# Designing a minibinder against a bacterial DUF2284 protein

The binder covers a largely helical surface of a bacterial DUF2284 domain-containing protein, where tryptophan, methionine and phenylalanine side chains lie beside glutamine, lysine and aspartate. All structures and binding effects described here are computed, not measured.

Target sequence: MANQELLQKVFNRMGFKEFRWIDPKEIVVAQWVRMKCMFGCDSYGKNASCPPNTPSIPECRTIFDSYKLGTIFRFSKRLDDPEERHEWTKGVNKELHELEKQVFNAGHYKAFMLFVDNCRLCRDCTSSRASCRNKKMARPSPEAMGVDVFDTATKFGLSINVLPDEHQEMNMYAILLIE

Starting binder, 72 residues: SRRRRDRADLRPLLRIGRRVVAYYRRMPGSISREELLKLLQYLLLDPSGPAGGVSLEVRRAAFAEVEAEVRR

Predicted complex (target, then binder):
Amino acid sequence: MANQELLQKVFNRMGFKEFRWIDPKEIVVAQWVRMKCMFGCDSYGKNASCPPNTPSIPECRTIFDSYKLGTIFRFSKRLDDPEERHEWTKGVNKELHELEKQVFNAGHYKAFMLFVDNCRLCRDCTSSRASCRNKKMARPSPEAMGVDVFDTATKFGLSINVLPDEHQEMNMYAILLIE
Amino acid sequence: SRRRRDRADLRPLLRIGRRVVAYYRRMPGSISREELLKLLQYLLLDPSGPAGGVSLEVRRAAFAEVEAEVRR
């Protein structure tokens, strides 16, 4: 049984302020997101936490349906240089890993975090789940699990409806599957 | 020339778009036409996507041509 009041105190203590409780059945999972990875991402087939090393779209739907509670988090930062995104998200994912550990230690043994970017724990990825050197710490992103992040975030009131300009904040999303 | 450079930039984008459409047609019902168009918008138009280094004019031309092929 998830205790949202206690978990919210953990989130707040760790500095996570922009989040929403979600029913994981309402996470938007779509095949076109997998095609986005196949045709638009250099990590496809080369990162052990990216497709095709992640579950199929129907398997992802089944996994999310096995949970009763989750949280979607938004992280925002103004970045002058897009290359700085990866250092920023690496830091965010470090905090998210610690959060997952604390939620697990609070009695939620199914806790599983989807990180804000692809896995960057190794300089050179082994490209395989079986040979991954960081199996306990590596996590897929929501997109690697077939999540339509924009539609999901919009559904739960976390999207930004701001007209774009050259100084627009970068927004990244994580999902914690709790119980 | 600009016209020659535009054709050189256009060709790779058309290749990407056509690969996606060919995959879509081989897998009927895997995604909707609306989802296919969202995917093509990301791949060909979005400056944060793989076509971001190509001028907007050329990106729009690639999308228009591939979109027309989808509607056939």

Each candidate is built from and compared with the template, the best design so far. Mutations always refer to the binder.

## 1. Ala8→Arg and Leu39→Ala

Ala8, in the first helix, makes no steady target contact, while Leu39, in the second, packs against target Trp32, Met35 and Lys36. The pair appears beneficial to predicted binding and becomes the template. Ala39 retains Trp32 and Met35, Arg8 stays off the interface, and binder Pro50 gains contact with target Gly40. A smaller residue at 39 may let the helix settle more comfortably, although neither mutation is tested alone.

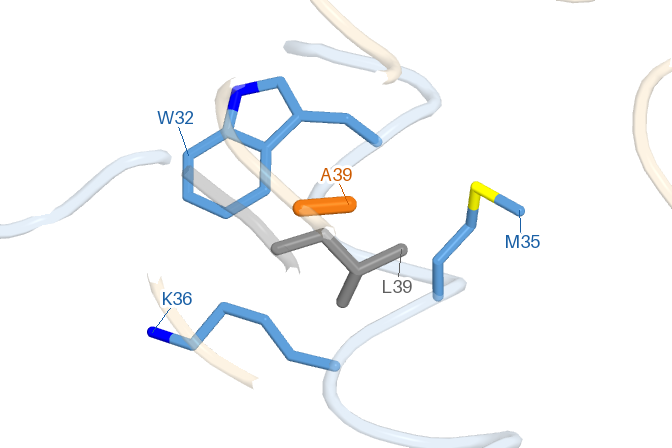
Leu39→Ala beside target Trp32, Met35 and Lys36, with the old side chain gray, the new one orange and target residues blue. Each close-up shows one of several predicted models, with close polar atoms joined by dashes; the text counts only contacts that most of the models share.

## 2. Glu35→Asn and Leu36→Met

Consider two neighbors in the second helix: Glu35 rests on target Trp32, and Leu36 grazes target Met35. Mutating them sharply worsens predicted binding, and no reliable pose emerges. Losing the negative charge at 35 may matter, but the methionine could also be responsible.

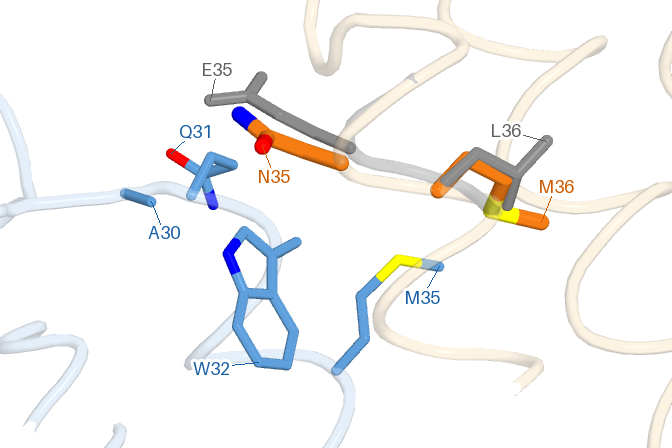
Glu35→Asn and Leu36→Met, overlaid on the template's pose, near target Gln31, Trp32 and Met35.

## 3. Leu36→Met, Lys38→Arg and Leu43→Ile

Leu36 brushes target Met35, Lys38 lies against target Trp32 and forms salt bridges with Asp148 and Asp151, and Leu43 meets target Phe39. These mutations leave a much weaker predicted binder, with uncertain placement. Charge and hydrophobic character are conserved, so side-chain shape is a plausible cause.

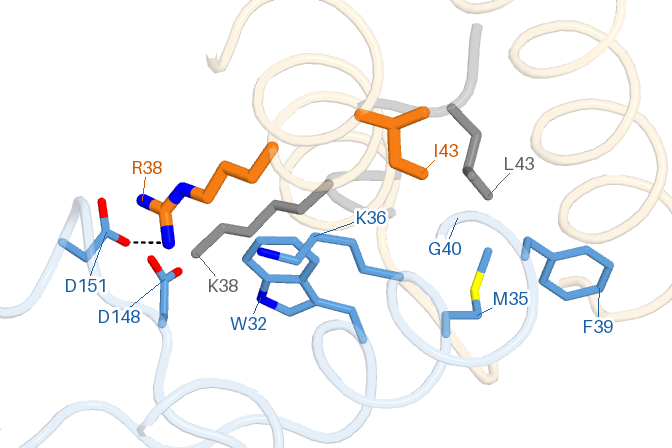
Lys38→Arg and Leu43→Ile with target Trp32, Phe39, Asp148 and Asp151.

## 4. Ile31→Leu and Glu35→Lys

Ile31, in the loop between the first two helices, touches target Gln31 and Met35, while Glu35 contacts target Trp32. The combination appears highly detrimental to predicted binding and yields no trustworthy pose. Reversing the charge at 35, or moving the side-chain branch at 31, may unsettle this corner of the interface.

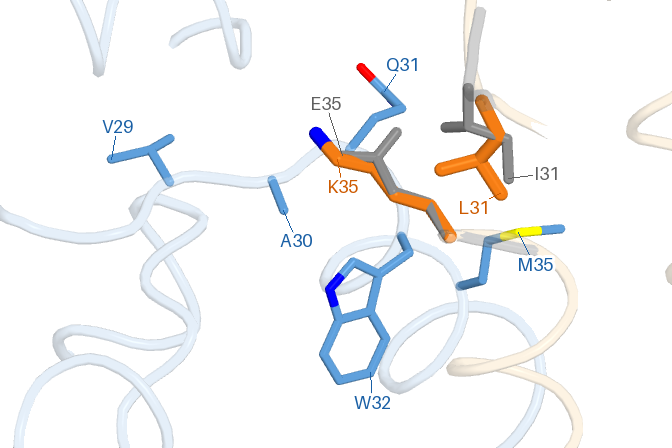
Ile31→Leu and Glu35→Lys, overlaid on the template's pose, near target Gln31, Trp32 and Met35.

## 5. Ser30→Thr, Glu35→Asp and Pro50→Ser

Loop residues Ser30 and Pro50 respectively graze target Gln31 and pack against target Gly40, and Glu35 sits on target Trp32. Together the mutations tend to worsen predicted binding, so the template stands. Thr30 engages Gln31 more fully and Asp35 keeps Trp32, but Ser50 hardly reaches Gly40. Removing proline may loosen that loop.

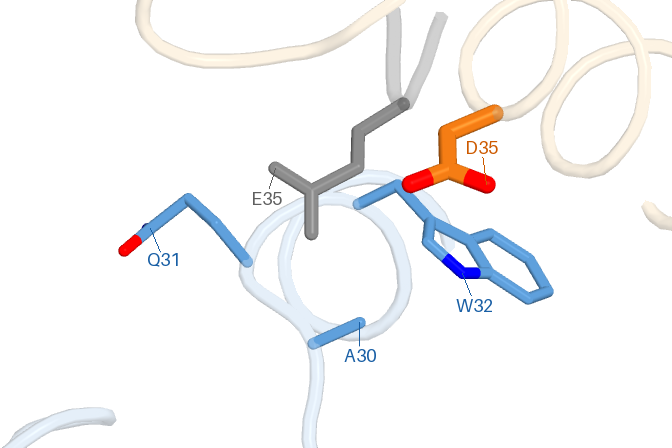
Glu35→Asp beside target Ala30, Gln31 and Trp32.

## 6. Arg33→Pro and Glu35→Asp

Arg33, early in the second helix, has no lasting target contact, whereas Glu35 lies against target Trp32. The pair leaves a stronger predicted binder and is carried forward. Asp35 keeps Trp32 and Pro33 stays clear of the target, while Lys38 loses its bridge to target Asp148 and Ala39 its contact with Trp32. The contacts do not explain the gain, though proline may steady the helix's first turn. Asp35 evidently need not be harmful, which points to the loop mutations in candidate 5.

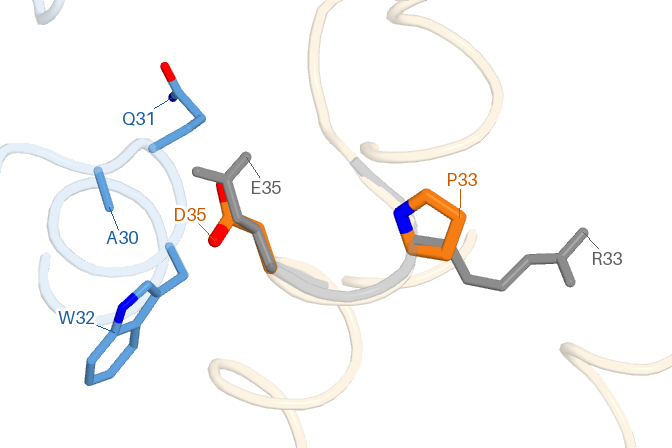
Arg33→Pro and Glu35→Asp with target Ala30, Gln31 and Trp32.

## 7. Tyr23→Ile, Tyr42→Gln and Leu43→Asp

Tyr23, in the first helix, spans target Met35, Met38 and Phe39. Tyr42 covers target Trp32 and Lys36, and Leu43 adjoins Phe39. The mutations appear severely detrimental to predicted binding, with no dependable pose. Removing two aromatic rings and placing a charge beside Phe39 probably dismantles much of the hydrophobic interface.

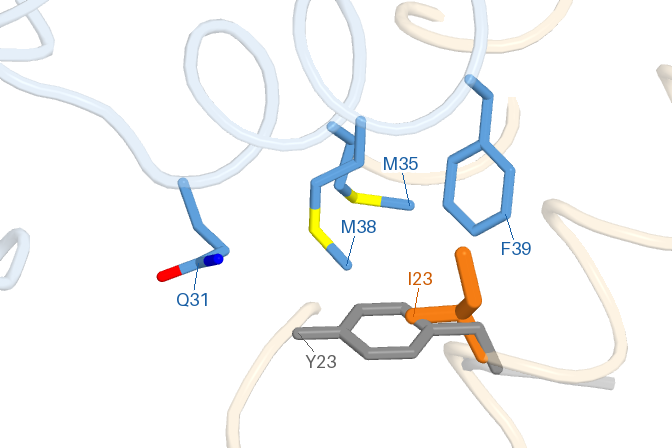
Tyr23→Ile, overlaid on the template's pose, near target Met35, Met38 and Phe39.

## 8. Met27→Asn, Ile31→Val and Tyr42→Trp

Consider loop residues Met27, without steady target contact, and Ile31, against target Met35, along with Tyr42, against target Trp32 and Lys36. Mutating all three greatly improves predicted binding and gives the new template. Val31 and Trp42 keep their predecessors' partners, Asn27 remains uninvolved, and Asp35 gains a hydrogen bond to the backbone of Trp32. The broader indole may cover Trp32 and the aliphatic stem of Lys36 better, but the credit cannot be divided.

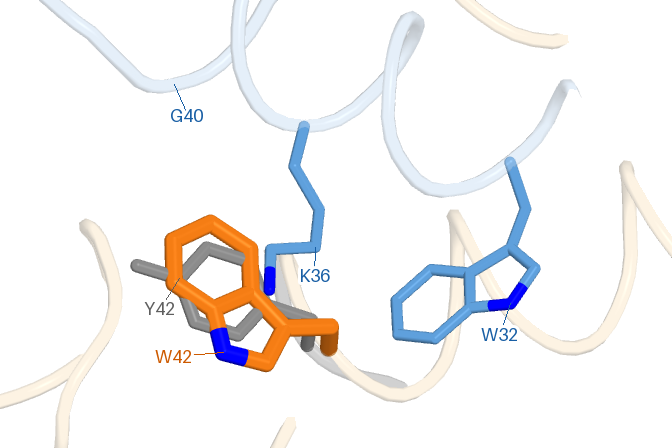
Tyr42→Trp beside target Trp32, Lys36 and Gly40.

## 9. Val20→Ala, Tyr23→His and Ala39→Asp

Val20, in the first helix, meets target Phe39, Tyr23 contacts target Met35, Met38 and Phe39, and Ala39 faces Met35. The changes leave a far weaker predicted binder whose position is unresolved. Smaller side chains at 20 and 23 likely reduce packing, while Asp39 would press a charge against methionine.

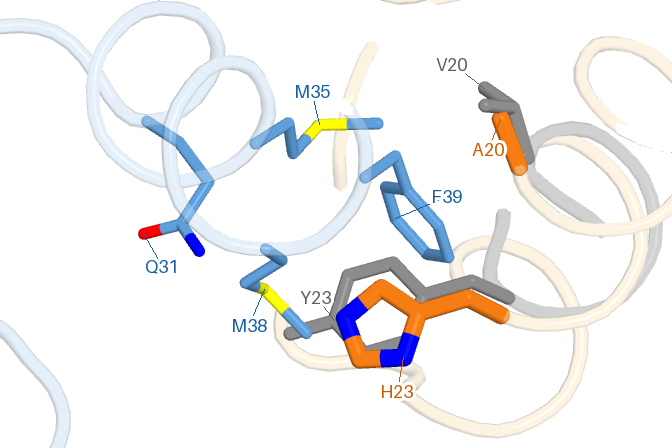
Val20→Ala and Tyr23→His, overlaid on the template's pose, near target Met35, Met38 and Phe39.

## 10. Val20→Pro and Asp35→Met

Val20 touches target Phe39, and Asp35 contacts target Gln31 and Trp32, hydrogen bonding to the latter's backbone. The pair appears strongly detrimental to predicted binding, and no convincing pose is found. A mid-helix proline may distort the binder, and methionine cannot be expected to replace the carboxylate's hydrogen bond.

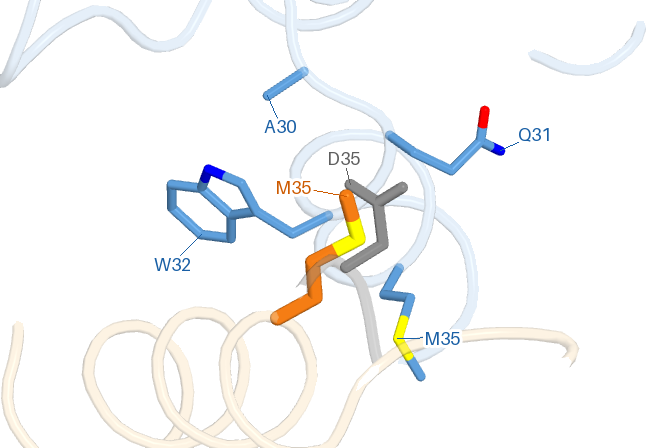
Asp35→Met with target Gln31, Trp32 and Met35.

## 11. Ala39→Trp, Trp42→Asp and Pro50→Val

Ala39 abuts target Met35, Trp42 lies across target Trp32 and Lys36, and Pro50 now only skims target Gly40. This set tends to worsen predicted binding drastically, leaving the pose in doubt. An indole may not fit at 39, and Asp42 gives up a broad packing surface.

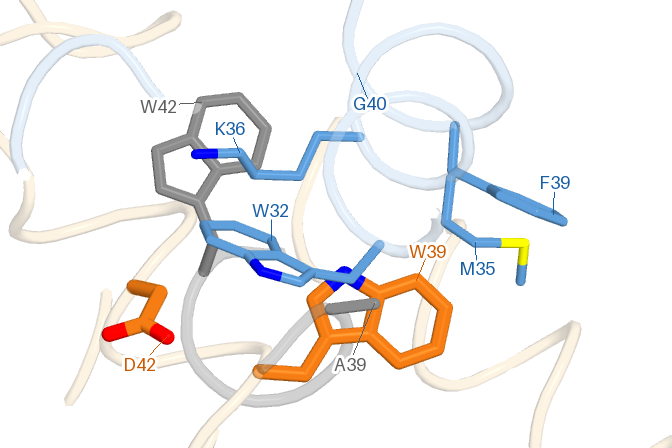
Ala39→Trp and Trp42→Asp with target Trp32, Met35, Lys36 and Phe39.

## 12. Ile16→Trp, Ser30→Leu and Ala39→Phe

Ile16, in the first helix, and Ser30 lightly touch target Phe39 and Gln31 respectively, while Ala39 packs against target Met35. The mutations leave a much weaker predicted binder without a credible pose. All three add bulk, so crowding is plausible, particularly at 39.

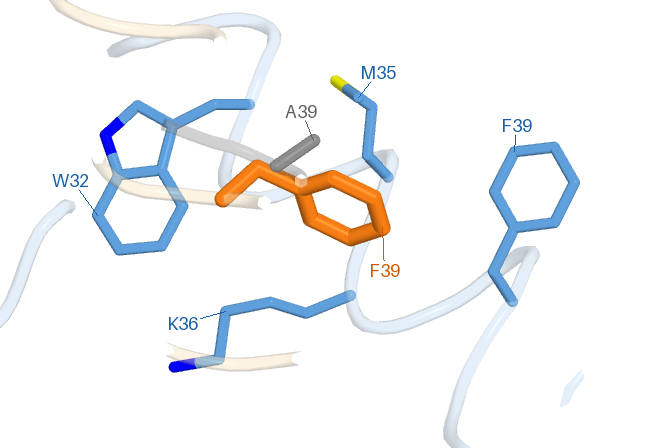
Ala39→Phe among target Trp32, Met35, Lys36 and Phe39.

## 13. Lys38→Leu and Ala39→Tyr

Lys38 rests on target Trp32, and Ala39 on target Met35. Their replacement appears very detrimental to predicted binding, and the placement is unreliable. Another ring at 39 may hold the helices apart, while Leu38 removes a positive charge near the target's aspartates.

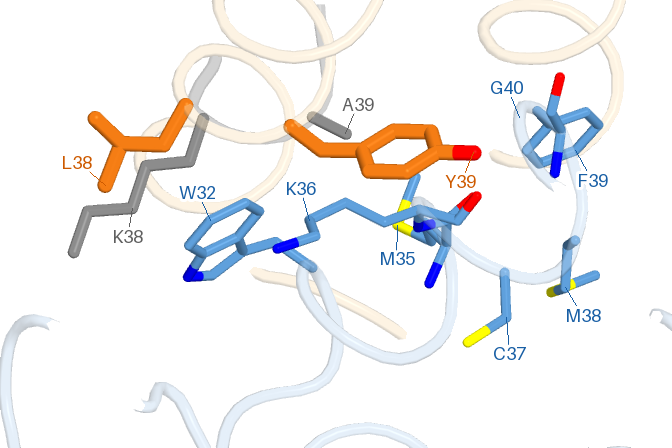
Lys38→Leu and Ala39→Tyr, overlaid on the template's pose, near target Trp32, Met35 and Lys36.

## 14. Val20→Leu and Trp42→Asp

Consider Val20, against target Phe39, and Trp42, against target Trp32 and Lys36. Mutating both markedly worsens predicted binding, with no well-defined pose. Any attraction between Asp42 and Lys36 seemingly fails to offset the lost ring, though Leu20 may also fit poorly.

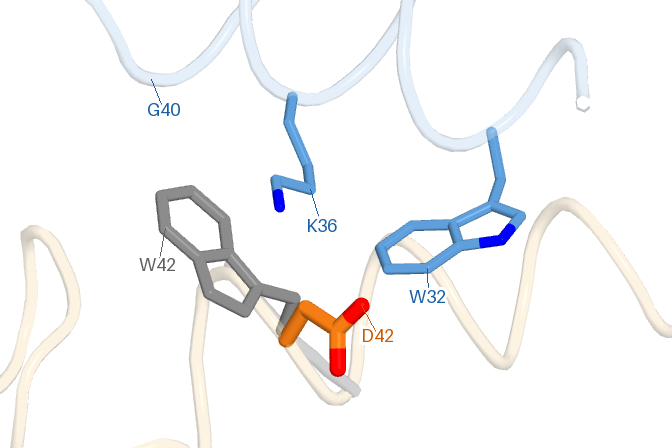
Trp42→Asp, overlaid on the template's pose, near target Trp32, Lys36 and Gly40.

## 15. Val20→Phe and Asp35→Thr

Val20 contacts target Phe39, while Asp35 lies by target Gln31 and bonds to the Trp32 backbone. The pair leaves a far weaker predicted binder that cannot be placed with confidence. Phenylalanine may overfill position 20, and neutral threonine may substitute poorly for the carboxylate.

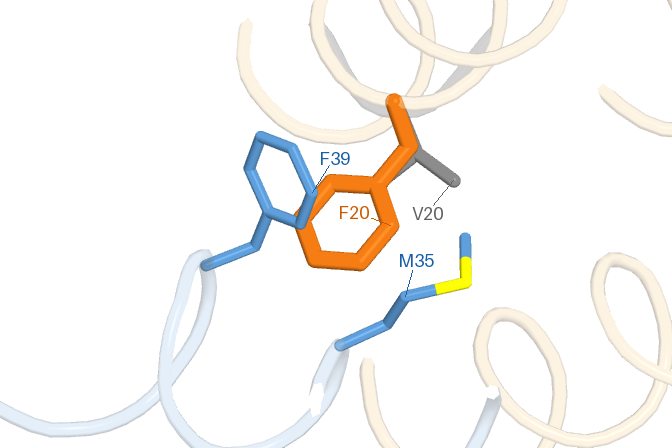
Val20→Phe, overlaid on the template's pose, near target Met35 and Phe39.

## 16. Val20→Tyr, Val31→Ile and Asp35→Met

Val20 and Val31 pack against target Phe39 and Met35 respectively, and Asp35 engages target Gln31 and Trp32. These mutations appear deeply detrimental to predicted binding, and the pose is indeterminate. Earlier templates accommodate Ile31, so the bulk at 20 or the lost hydrogen bond at 35 is the likelier cause.

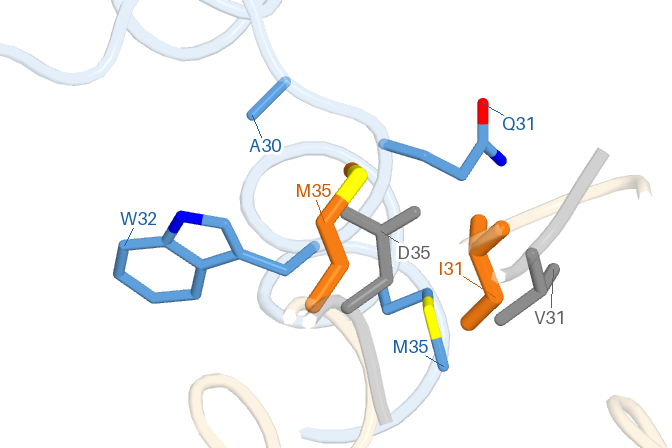
Val31→Ile and Asp35→Met, overlaid on the template's pose, near target Gln31, Trp32 and Met35.

## 17. Val31→Ala and Trp42→Gln

Val31 sits against target Met35, and Trp42 against target Trp32 and Lys36. The pair tends to worsen predicted binding greatly, and the binder shifts. Ala31 only grazes Trp32 and Met35. Gln42 keeps both partners, adds target Phe150 and hydrogen bonds to Lys36. Binder Tyr24 reaches Met35, Ala39 regains Trp32, and Lys38 again bridges to target Asp148. However, Asp35 loses target Gln31 and its backbone hydrogen bond, and Leu43 leaves target Phe39. The new contacts apparently cannot repay those losses and the reduced hydrophobic surface.

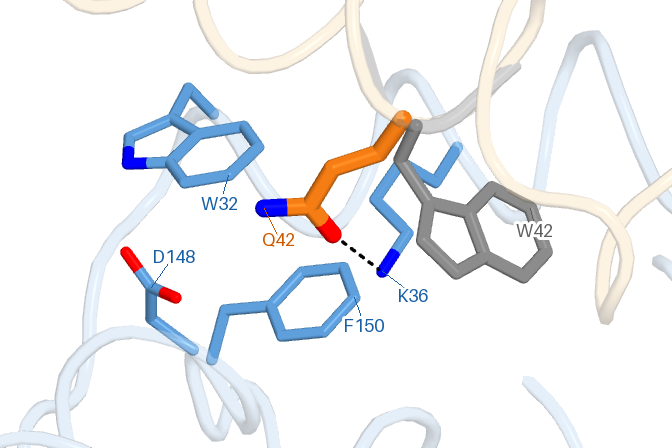
Trp42→Gln with target Trp32, Lys36, Asp148 and Phe150, the template overlaid on the new pose.

## What the target wants from a binder

Candidate 8 is the best overall, with a confidently modelled interface and far better predicted binding than the start. It carries Ala8→Arg, Met27→Asn, Ile31→Val, Arg33→Pro, Glu35→Asp, Leu39→Ala and Tyr42→Trp.

Final binder: SRRRRDRRDLRPLLRIGRRVVAYYRRNPGSVSPEDLLKALQWLLLDPSGPAGGVSLEVRRAAFAEVEAEVRR

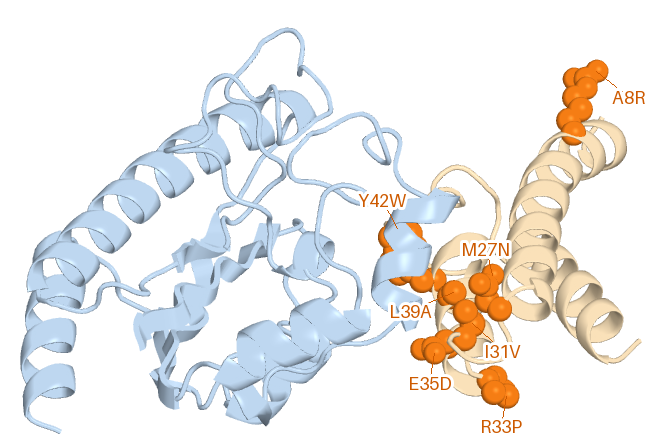
The final complex, with the target pale blue, the binder pale orange and side chains that differ from the start as orange spheres.

The predictions favor close hydrophobic packing around target Trp32, Met35 and Phe39. Binder Arg19, Val20, Tyr23 and Leu43 surround Phe39, with Tyr23 also reaching target Met35 and Met38. Met35 is best served by compact, nonpolar Val31 and Ala39. Trp32 suits a large aromatic at binder position 42, which also covers target Lys36, with Lys38 alongside and a short acidic residue at 35 bonding to the Trp32 backbone.

The predictions disfavor aromatic or charged residues at binder position 39, small polar residues at 42, loss of the acid at 35, and every replacement tried for Val20, Tyr23, Lys38 or Leu43. Because mutations always come in groups, these single-position preferences remain inferences.